# Shaping a minibinder against ferrous iron transport protein A

The target was ferrous iron transport protein A from Staphylococcaceae, a small protein associated with bacterial iron uptake.

Target sequence: MVNIANAEIGVTYRIVSLKTNNYYLKHRLRALGCREGSELSIHQKGLFKGPCTINIKGQHICIRNCDACDIHLENAYE

Starting minibinder, 88 residues: SIKDKSVQYSDKGNYIFVVKTKEDVLEIVENKDEFDEDDEVMIEYNKVNVMIFGKYFWIFDIRKLKFYEFKDDKKFEKKVKEILEELQ

The predicted pose of the binder on its target:
């Protein structure tokens, strides 16, 4: 299963699941209009279980590894 | 305590601080020893994200789309200060 933590940089994905216990992150994403079905791409990934930066709704957002593991994705154009 | 300062989310050693001043960023960074090694910490200030986990450190400067990684806490702290000065 692909999630933000293991996704490929530069590939566009569609969000399958936003089932995260991080209510701050969930609220922030929903305020941007993001939900299941929304598209995102991975901009950068930190080594050593470091954070991921994503591009979603024209914004760059930094996501901790623990949160990135809970956001499941599929390839947007498959 | 530093763990109570401007925390937007906390769950079993996972902390997100959303702070309004560079002094708040520095206070958290300079007191990072209050966190355990398995705590995953993010600090959001302006368009800069500072992350701490497992004796490693990261900075993401959204304005420049620059991502920094460190194992050395002195180099990390120096870079944080440099970036915060640039935000003036």
């Amino acid at each position: 299963m692909v999630n933000i933590a293991n996704a490929e940089i530069g590939v566009t994905y569609r969000i399958v699941s936003l089932k995260t216990n991080n209510y701050y992150l969930k609220h922030r994403l929903r305020a941007l209009g993001c939900r299941e079905g929304s598209e995102l791409s991975i901009h950068q990934k930190g080594l050593f279980k470091g954070p991921c930066t994503i591009n979603i709704k024209g914004q760059h957002i930094c996501i901790r590894n623990c949160d990135a593991c809970d956001i499941h994705l599929e390839n947007a154009y498959e | 305590s530093i763990k109570d300062k401007s925390v937007q989310y906390s769950d079993k050693g996972n902390y997100i601080f959303v702070v309004k001043t560079k002094e708040d960023v520095l206070e958290i960074v300079e007191n990072k020893d209050e966190f355990d090694e398995d705590d995953e910490v993010m600090i959001e200030y302006n368009k800069v994200n500072v992350m701490i986990f497992g004796k490693y450190f990261w900075i993401f400067d959204i304005r420049k789309l620059k991502f920094y990684e460190f194992k050395d806490d002195k180099k990390f702290e120096k870079k944080v200060k440099e970036i915060l000065e640039e935000l003036q």

The target's site centered on a strand surface bearing P51, T53, H60 and C62. Around it lay the target's loop residues L47, F48, K49 and R64 and its helical residues Y23, Y24, R28 and C66. The binder met this surface mainly with its own strands.

Every structure and binding outcome here came from computation, and nothing was measured. Each design was made from the best one so far, called the template, and compared with it. Below, residues belong to the binder unless assigned to the target.

## Design 1

There was reason to expect that Q to R at position 8, F to R at position 53 and I to R at position 62 strengthened binding. R53 exchanged the phenylalanine's contact with target K49 for a hydrogen bond to the backbone of target F48, a natural role for a long donor side chain. R62 settled against target H60, despite the like charge of target R28 nearby, while position 8 let go of target Y24. No substitution could be credited alone, and all three entered the template.

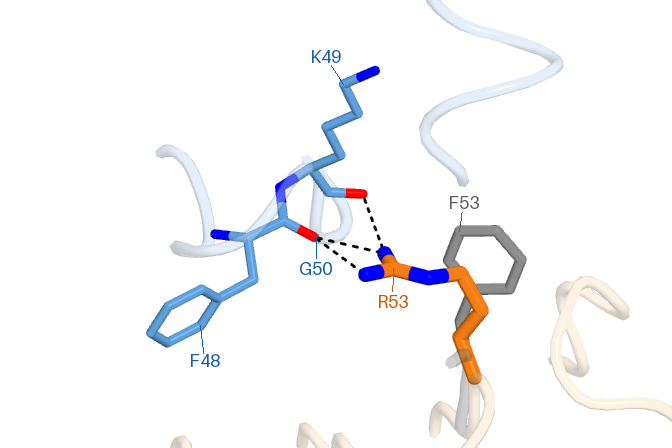
F to R at position 53, with the old side chain gray, the new one orange, and target F48, K49 and G50 blue. Only one of the repeated predictions is pictured each time, with dashes for its possible hydrogen bonds; the text follows the consensus of the predictions, so the two can differ.

## Design 2

The binder with I to T at position 16 was a weaker predicted hit than the template. On strand 2, isoleucine had rested against target Y24 and R64, whereas the smaller, polar threonine only hydrogen-bonded to that arginine. In this background, the new bond apparently did not repay the lost nonpolar contact.

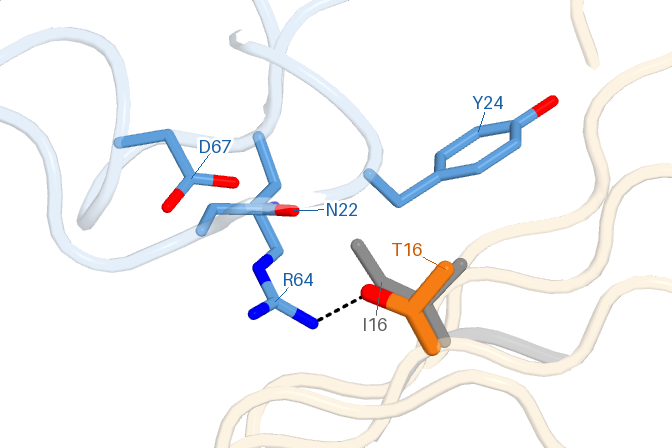
I to T at position 16, beside target N22, Y24, R64 and D67.

## Design 3

The variant with D to K at position 4, I to T at position 16 and V to A at position 25 probably bound much worse. This time T16 stayed against target Y24 but lost target R64. Positions 4 and 25 had no stable contact with the target before or after, so the contacts left the size of the decline unexplained.

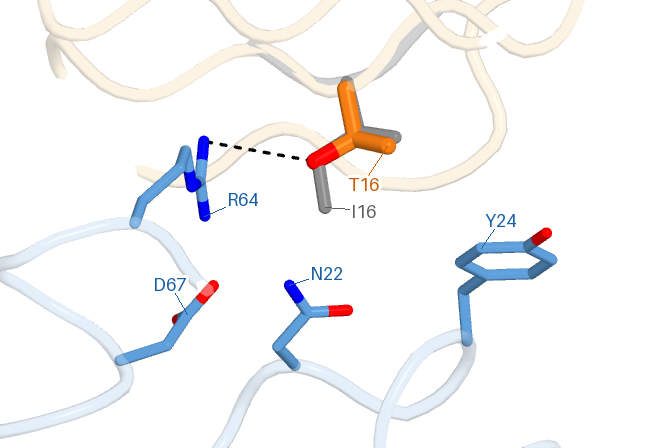
I to T at position 16, with target N22, Y24, R64 and D67.

## Design 4

For Y to L at position 56, F to E at position 60 and F to V at position 67, the predicted binding outlook was strongly negative. L56 only grazed target F48, where tyrosine had lain. E60 hydrogen-bonded to target T53 but lost target H60, and V67 kept target Q44 while giving up target G46, P51 and T53. Removing these rings probably stripped too much cover from the site.

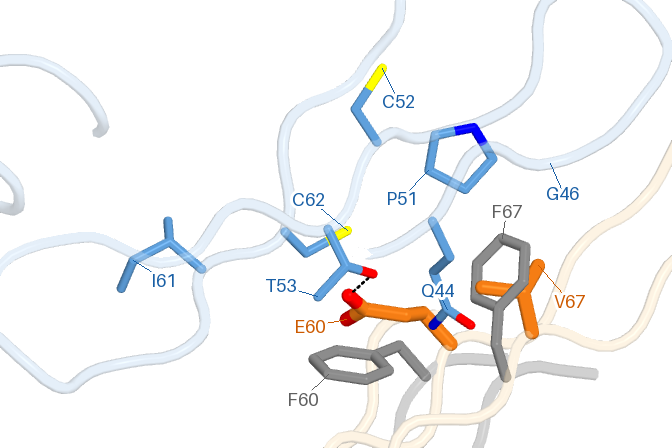
F to V at position 67 and F to E at position 60, near target Q44, P51, T53 and C62.

## Design 5

The variant with D to E at position 33, set against the template, was predicted to be an equivalent binder. This helix position kept its charge and stayed out of the interface. Contacts of N14 with target C66 and I16 with target Y24 lapsed at no evident cost, and the template was unchanged.

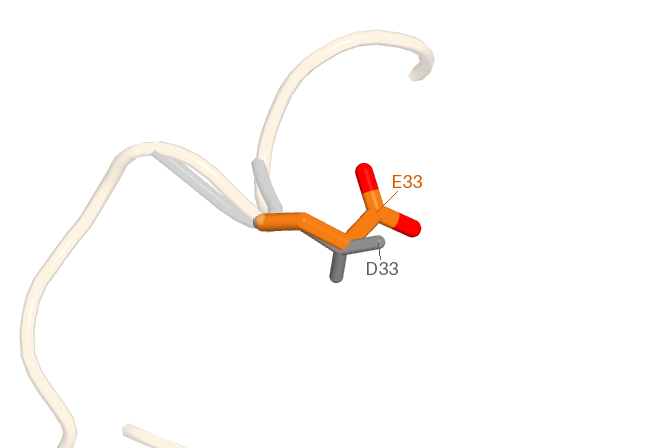
D to E at position 33, with no target residue close enough to draw.

## Design 6

There was reason to expect that Y to Q at position 56 made binding much weaker. The tyrosine on strand 5 had leaned on target F48, while glutamine merely brushed target L47 and F48. Elsewhere, F67 lost target T53. This lone substitution suggested that a flexible amide was a poor replacement for a broad ring beside the target's phenylalanine.

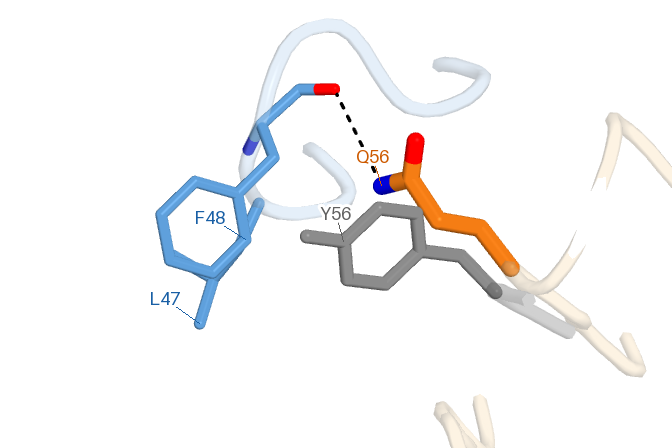
Y to Q at position 56, beside target L47 and F48.

## Design 7

The binder with V to A at position 7 was a stronger predicted hit than the template. Neither side chain at this loop position engaged the target, and the only contact change was that I16 left target Y24. The contacts did not explain the gain. A7 was carried forward in the new template.

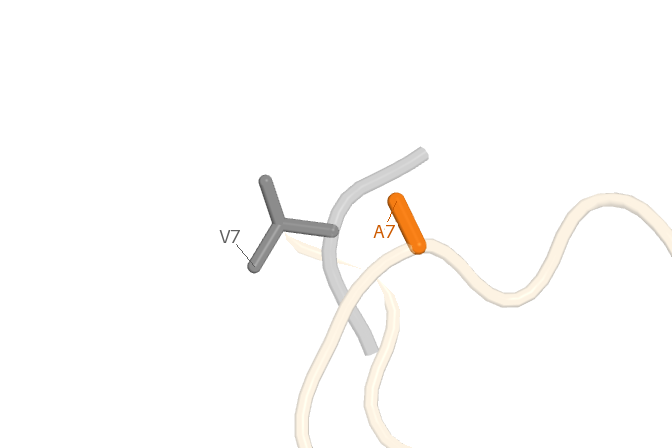
V to A at position 7, with no target residue near enough to show.

## Design 8

The variant with Y to L at position 9, D to N at position 11, F to N at position 60 and K to M at position 71 probably bound much worse. L9 lost the tyrosine's contacts with target Y23 and Y24. N60, like E60 earlier, hydrogen-bonded to target T53 but left target H60. M71 retained target F48, and N11 skimmed target N21. The missing rings were plausible causes, though neither was isolated.

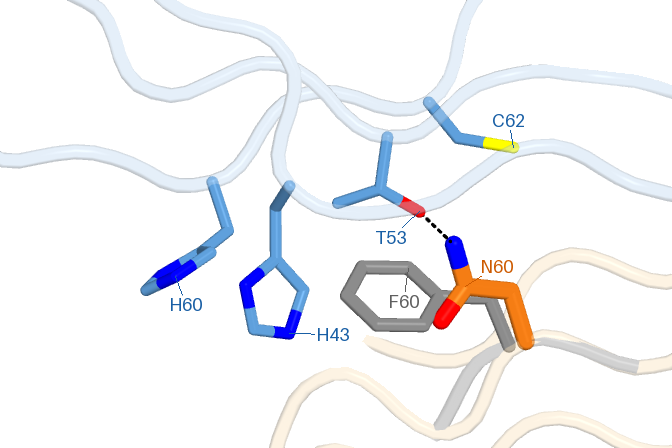
F to N at position 60, among target H43, T53, H60 and C62.

## Design 9

For D to S at position 11, I to T at position 16 and D to E at position 36, the computed binding outlook was strongly negative. T16 replaced nonpolar contact with target R64 by a hydrogen bond, and Y15 added a backbone bond to the same residue. Meanwhile E40 lost target N65 and M42 lost target I63. Positions 11 and 36 made no lasting contact. The new hydrogen bonds evidently did not guarantee a better prediction.

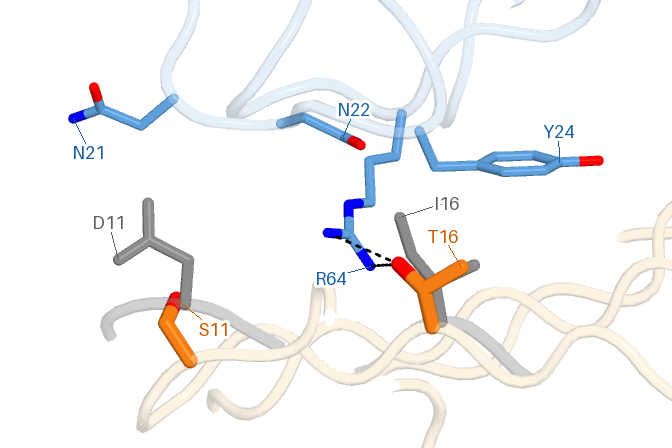
I to T at position 16 and D to S at position 11, near target N21, N22, Y24 and R64.

## Design 10

The variant with K to R at position 71, set against the template, was modelled as a weaker binder. The loop lysine had lain against target F48, but arginine found no settled partner, and E40 lost its bond to the backbone of target N65. Since charge was conserved, side-chain shape may have mattered.

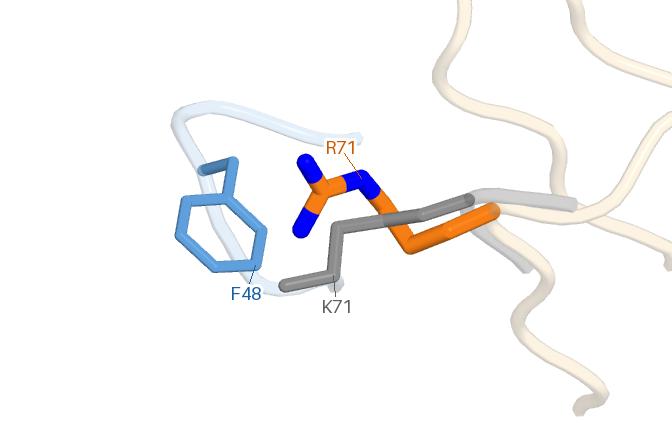
K to R at position 71, beside target F48.

## Design 11

There was reason to expect that D to S at position 11, I to T at position 16 and V to A at position 25 weakened binding. S11 and A25 stayed clear of the target. T16 again traded packing for a hydrogen bond to target R64, Y15 gained its backbone bond there, and E40 lost target N65. The exchange seemed unfavorable in this combination.

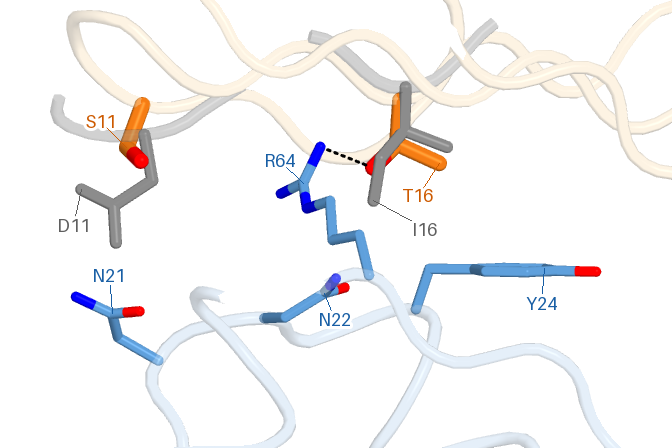
I to T at position 16 and D to S at position 11, with target N21, N22, Y24 and R64.

## Design 12

The binder with I to T at position 16, V to A at position 25 and D to E at position 33 was a weaker predicted hit. Both helix substitutions lay outside the interface, while T16 and the Y15 backbone bonded to target R64 in place of isoleucine's packing. Here E40 kept its bond to target N65, so losing that bond could not explain every setback with threonine.

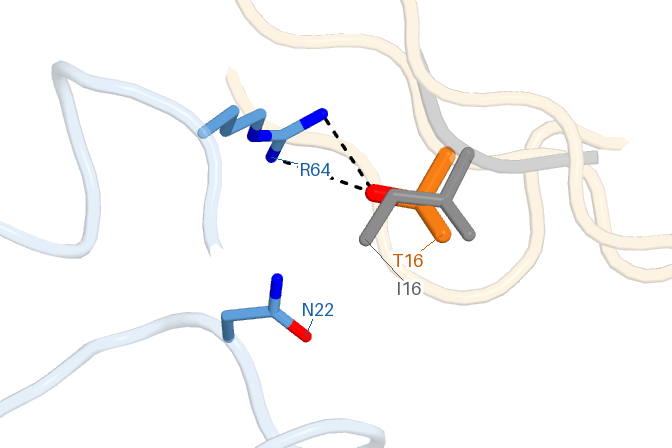
I to T at position 16, beside target N22 and R64.

## Design 13

The variant with D to E at position 11, I to V at position 16, E to L at position 40 and F to L at position 60 probably bound much worse. E40 on strand 3 had hydrogen-bonded with target R64, N65 and C66, whereas leucine simply rested against the arginine. L60 lost target H60, V16 shifted from target R64 to target Y24, and E11 made only glancing contacts. Both the lost polar bonds and the smaller side chain at position 60 may have contributed.

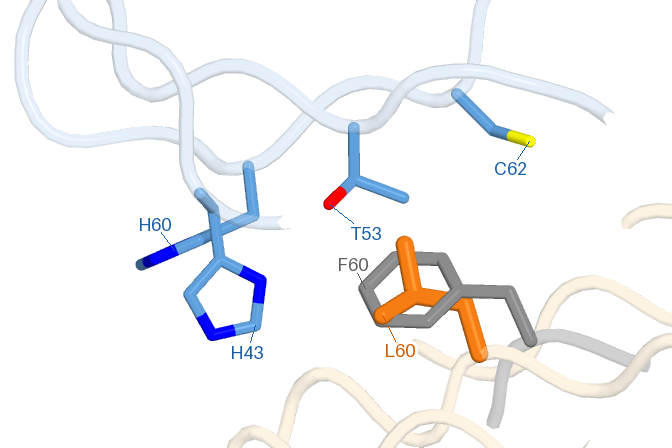
F to L at position 60, among target H43, T53, H60 and C62.

## Design 14

For Y to M at position 9, Y to F at position 56 and F to L at position 60, the predicted binding outlook was strongly negative. F56 preserved the ring contact with target F48. However, M9 lost target Y23 and Y24, and L60 again fell short of target H60. Hydrophobicity alone seemed not to replace aromatic shape, although the three effects could not be separated.

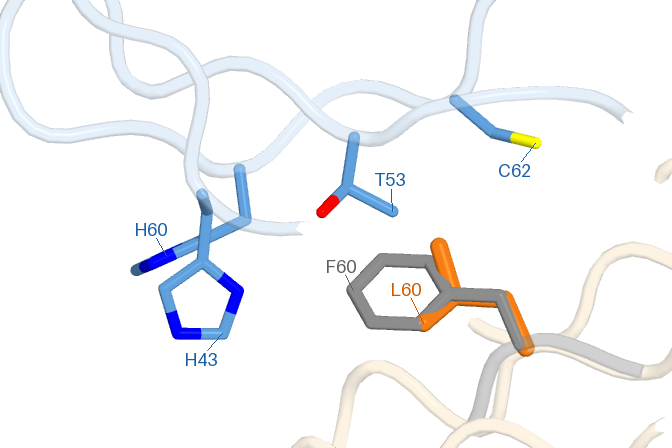
F to L at position 60, facing target H43, T53, H60 and C62.

## Design 15

The variant with E to R at position 40, M to A at position 51, Y to R at position 56 and R to Y at position 62 was predicted to be a far weaker binder than the template. It could not be placed reliably on the target, so its contacts were unknown. Judging from the template, R40 may have repelled target R64, A51 may have left a gap over target P51 and C62, and R56 removed the ring beside target F48.

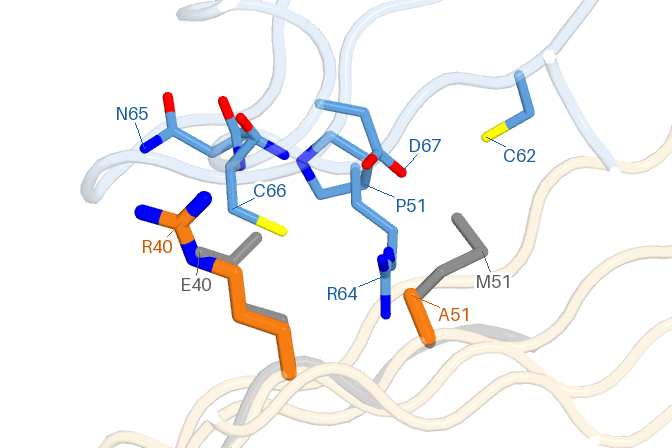
E to R at position 40 and M to A at position 51, laid onto the template's pose near target P51, C62, R64 and C66.

## Design 16

There was reason to expect that R to E at position 62 made binding neither stronger nor weaker. Glutamate removed the like charge near target R28, but only brushed that residue and target Q59 and H60. Relief of repulsion may have offset the looser contact with the histidine. The template kept R62.

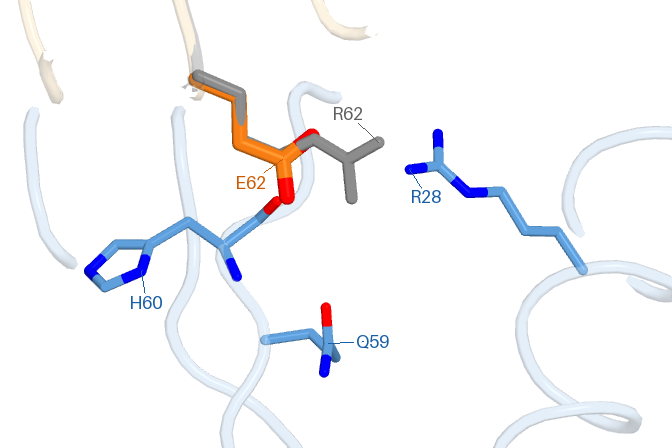
R to E at position 62, near target R28, Q59 and H60.

## Design 17

The binder with Y to F at position 9, Y to F at position 15, E to D at position 40 and R to K at position 62 was a weaker predicted hit. F9 kept target Y24 but lost target Y23. The shorter D40 retained its backbone bond to target R64 but not the bonds to target N65 and C66. F15 gained a bond to target R64 and K62 one to target H60, while M42 and F67 lost some packing. Small losses from conservative substitutions may have added up.

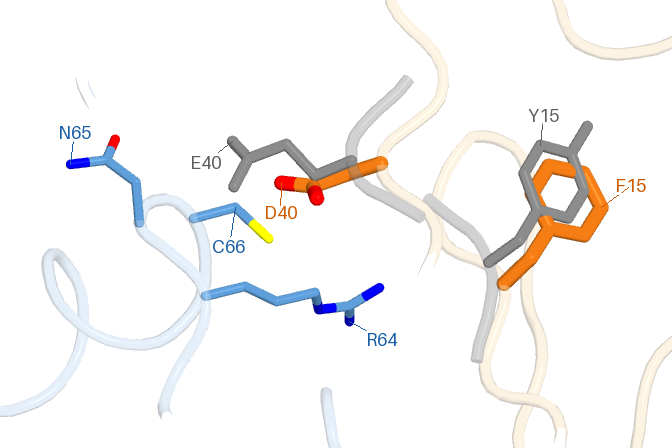
E to D at position 40 and Y to F at position 15, beside target R64, N65 and C66.

## Design 18

The variant with I to Y at position 16, M to F at position 42 and L to F at position 65 probably bound much worse. Y16 extended to target N22 and Y24, F65 reached target H43, and F42 kept methionine's partners. Yet E40 lost its hydrogen bonds to target R64, N65 and C66. The added bulk may have pushed strand 3 out of position.

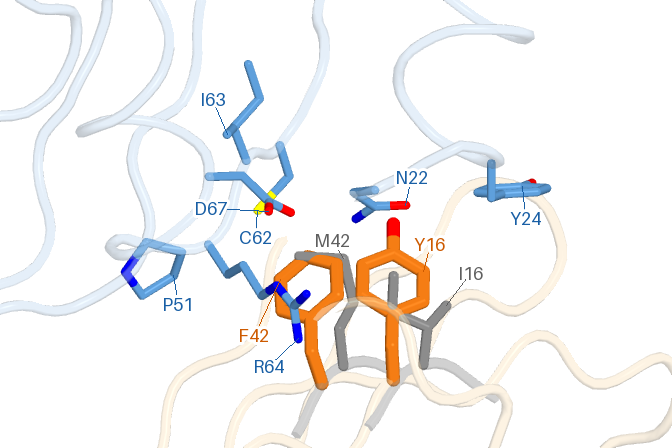
M to F at position 42 and I to Y at position 16, near target Y24, C62, I63 and R64.

## Design 19

For D to K at position 4, D to S at position 11, I to T at position 16 and V to A at position 25, the predicted binding outlook was positive. Where isoleucine had touched only target R64, T16 both hydrogen-bonded to it and lay against target Y24, suiting a side chain with a hydroxyl and a methyl. R8, Y9 and N14 gained contacts with target Y24, N22 and R64, respectively, although E40 lost target N65 and C66.

Only K4 distinguished this design from design 11, but it made no stable target contact and had also appeared in design 3. Its benefit therefore seemed indirect and dependent on the background. All four substitutions were kept.

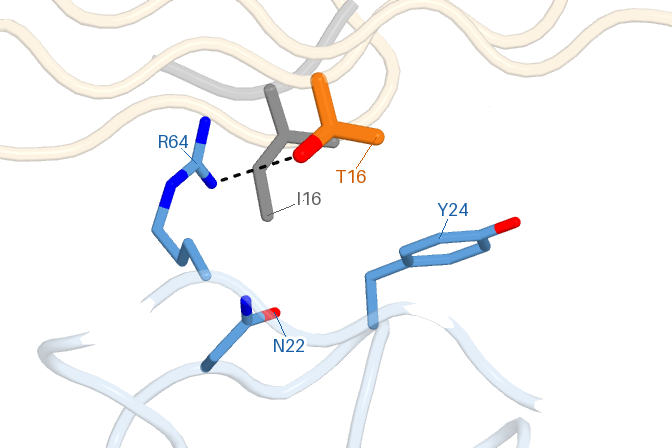
I to T at position 16, beside target N22, Y24 and R64.

## What the target wants from a binder

Design 19, which also carried the substitutions of designs 1 and 7, was the best overall. It had a confidently modelled interface and was predicted to bind far better than the start.

Final sequence: SIKKKSARYSSKGNYTFVVKTKEDALEIVENKDEFDEDDEVMIEYNKVNVMIRGKYFWIFDRRKLKFYEFKDDKKFEKKVKEILEELQ

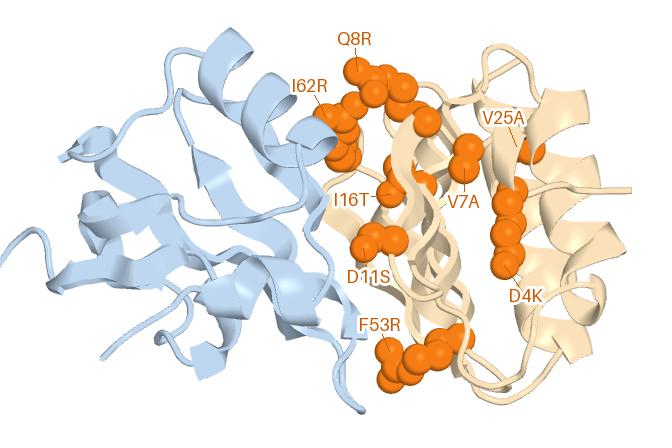
The final complex, with the target pale blue, the binder pale orange and side chains that differ from the start as orange spheres.

The predictions favored an aromatic face on strands 5 and 6: Y56 and W58 at target F48, F60 across target T53, H60 and C62, and F67 over target Q44, G46 and P51. They also favored Y9 near target Y23. Only Y56 was tested alone, and W58 was never varied.

Around target R64, the favored arrangement was E40 with a backbone bond and a salt bridge, flexible M42, and a modestly sized residue at position 16, where threonine was favored in only one combination. At the edges, R53 bonded to the target's loop backbone and the unvaried E44 paired with target Y24 and R28, while position 62 tolerated either charge.

The predictions disfavored designs that replaced the interface rings with polar or aliphatic side chains, gave up E40, crowded target R64 with new rings, or put arginine at position 71. Substitutions outside the interface also shifted predicted binding, so each was best judged in the sequence that would carry it.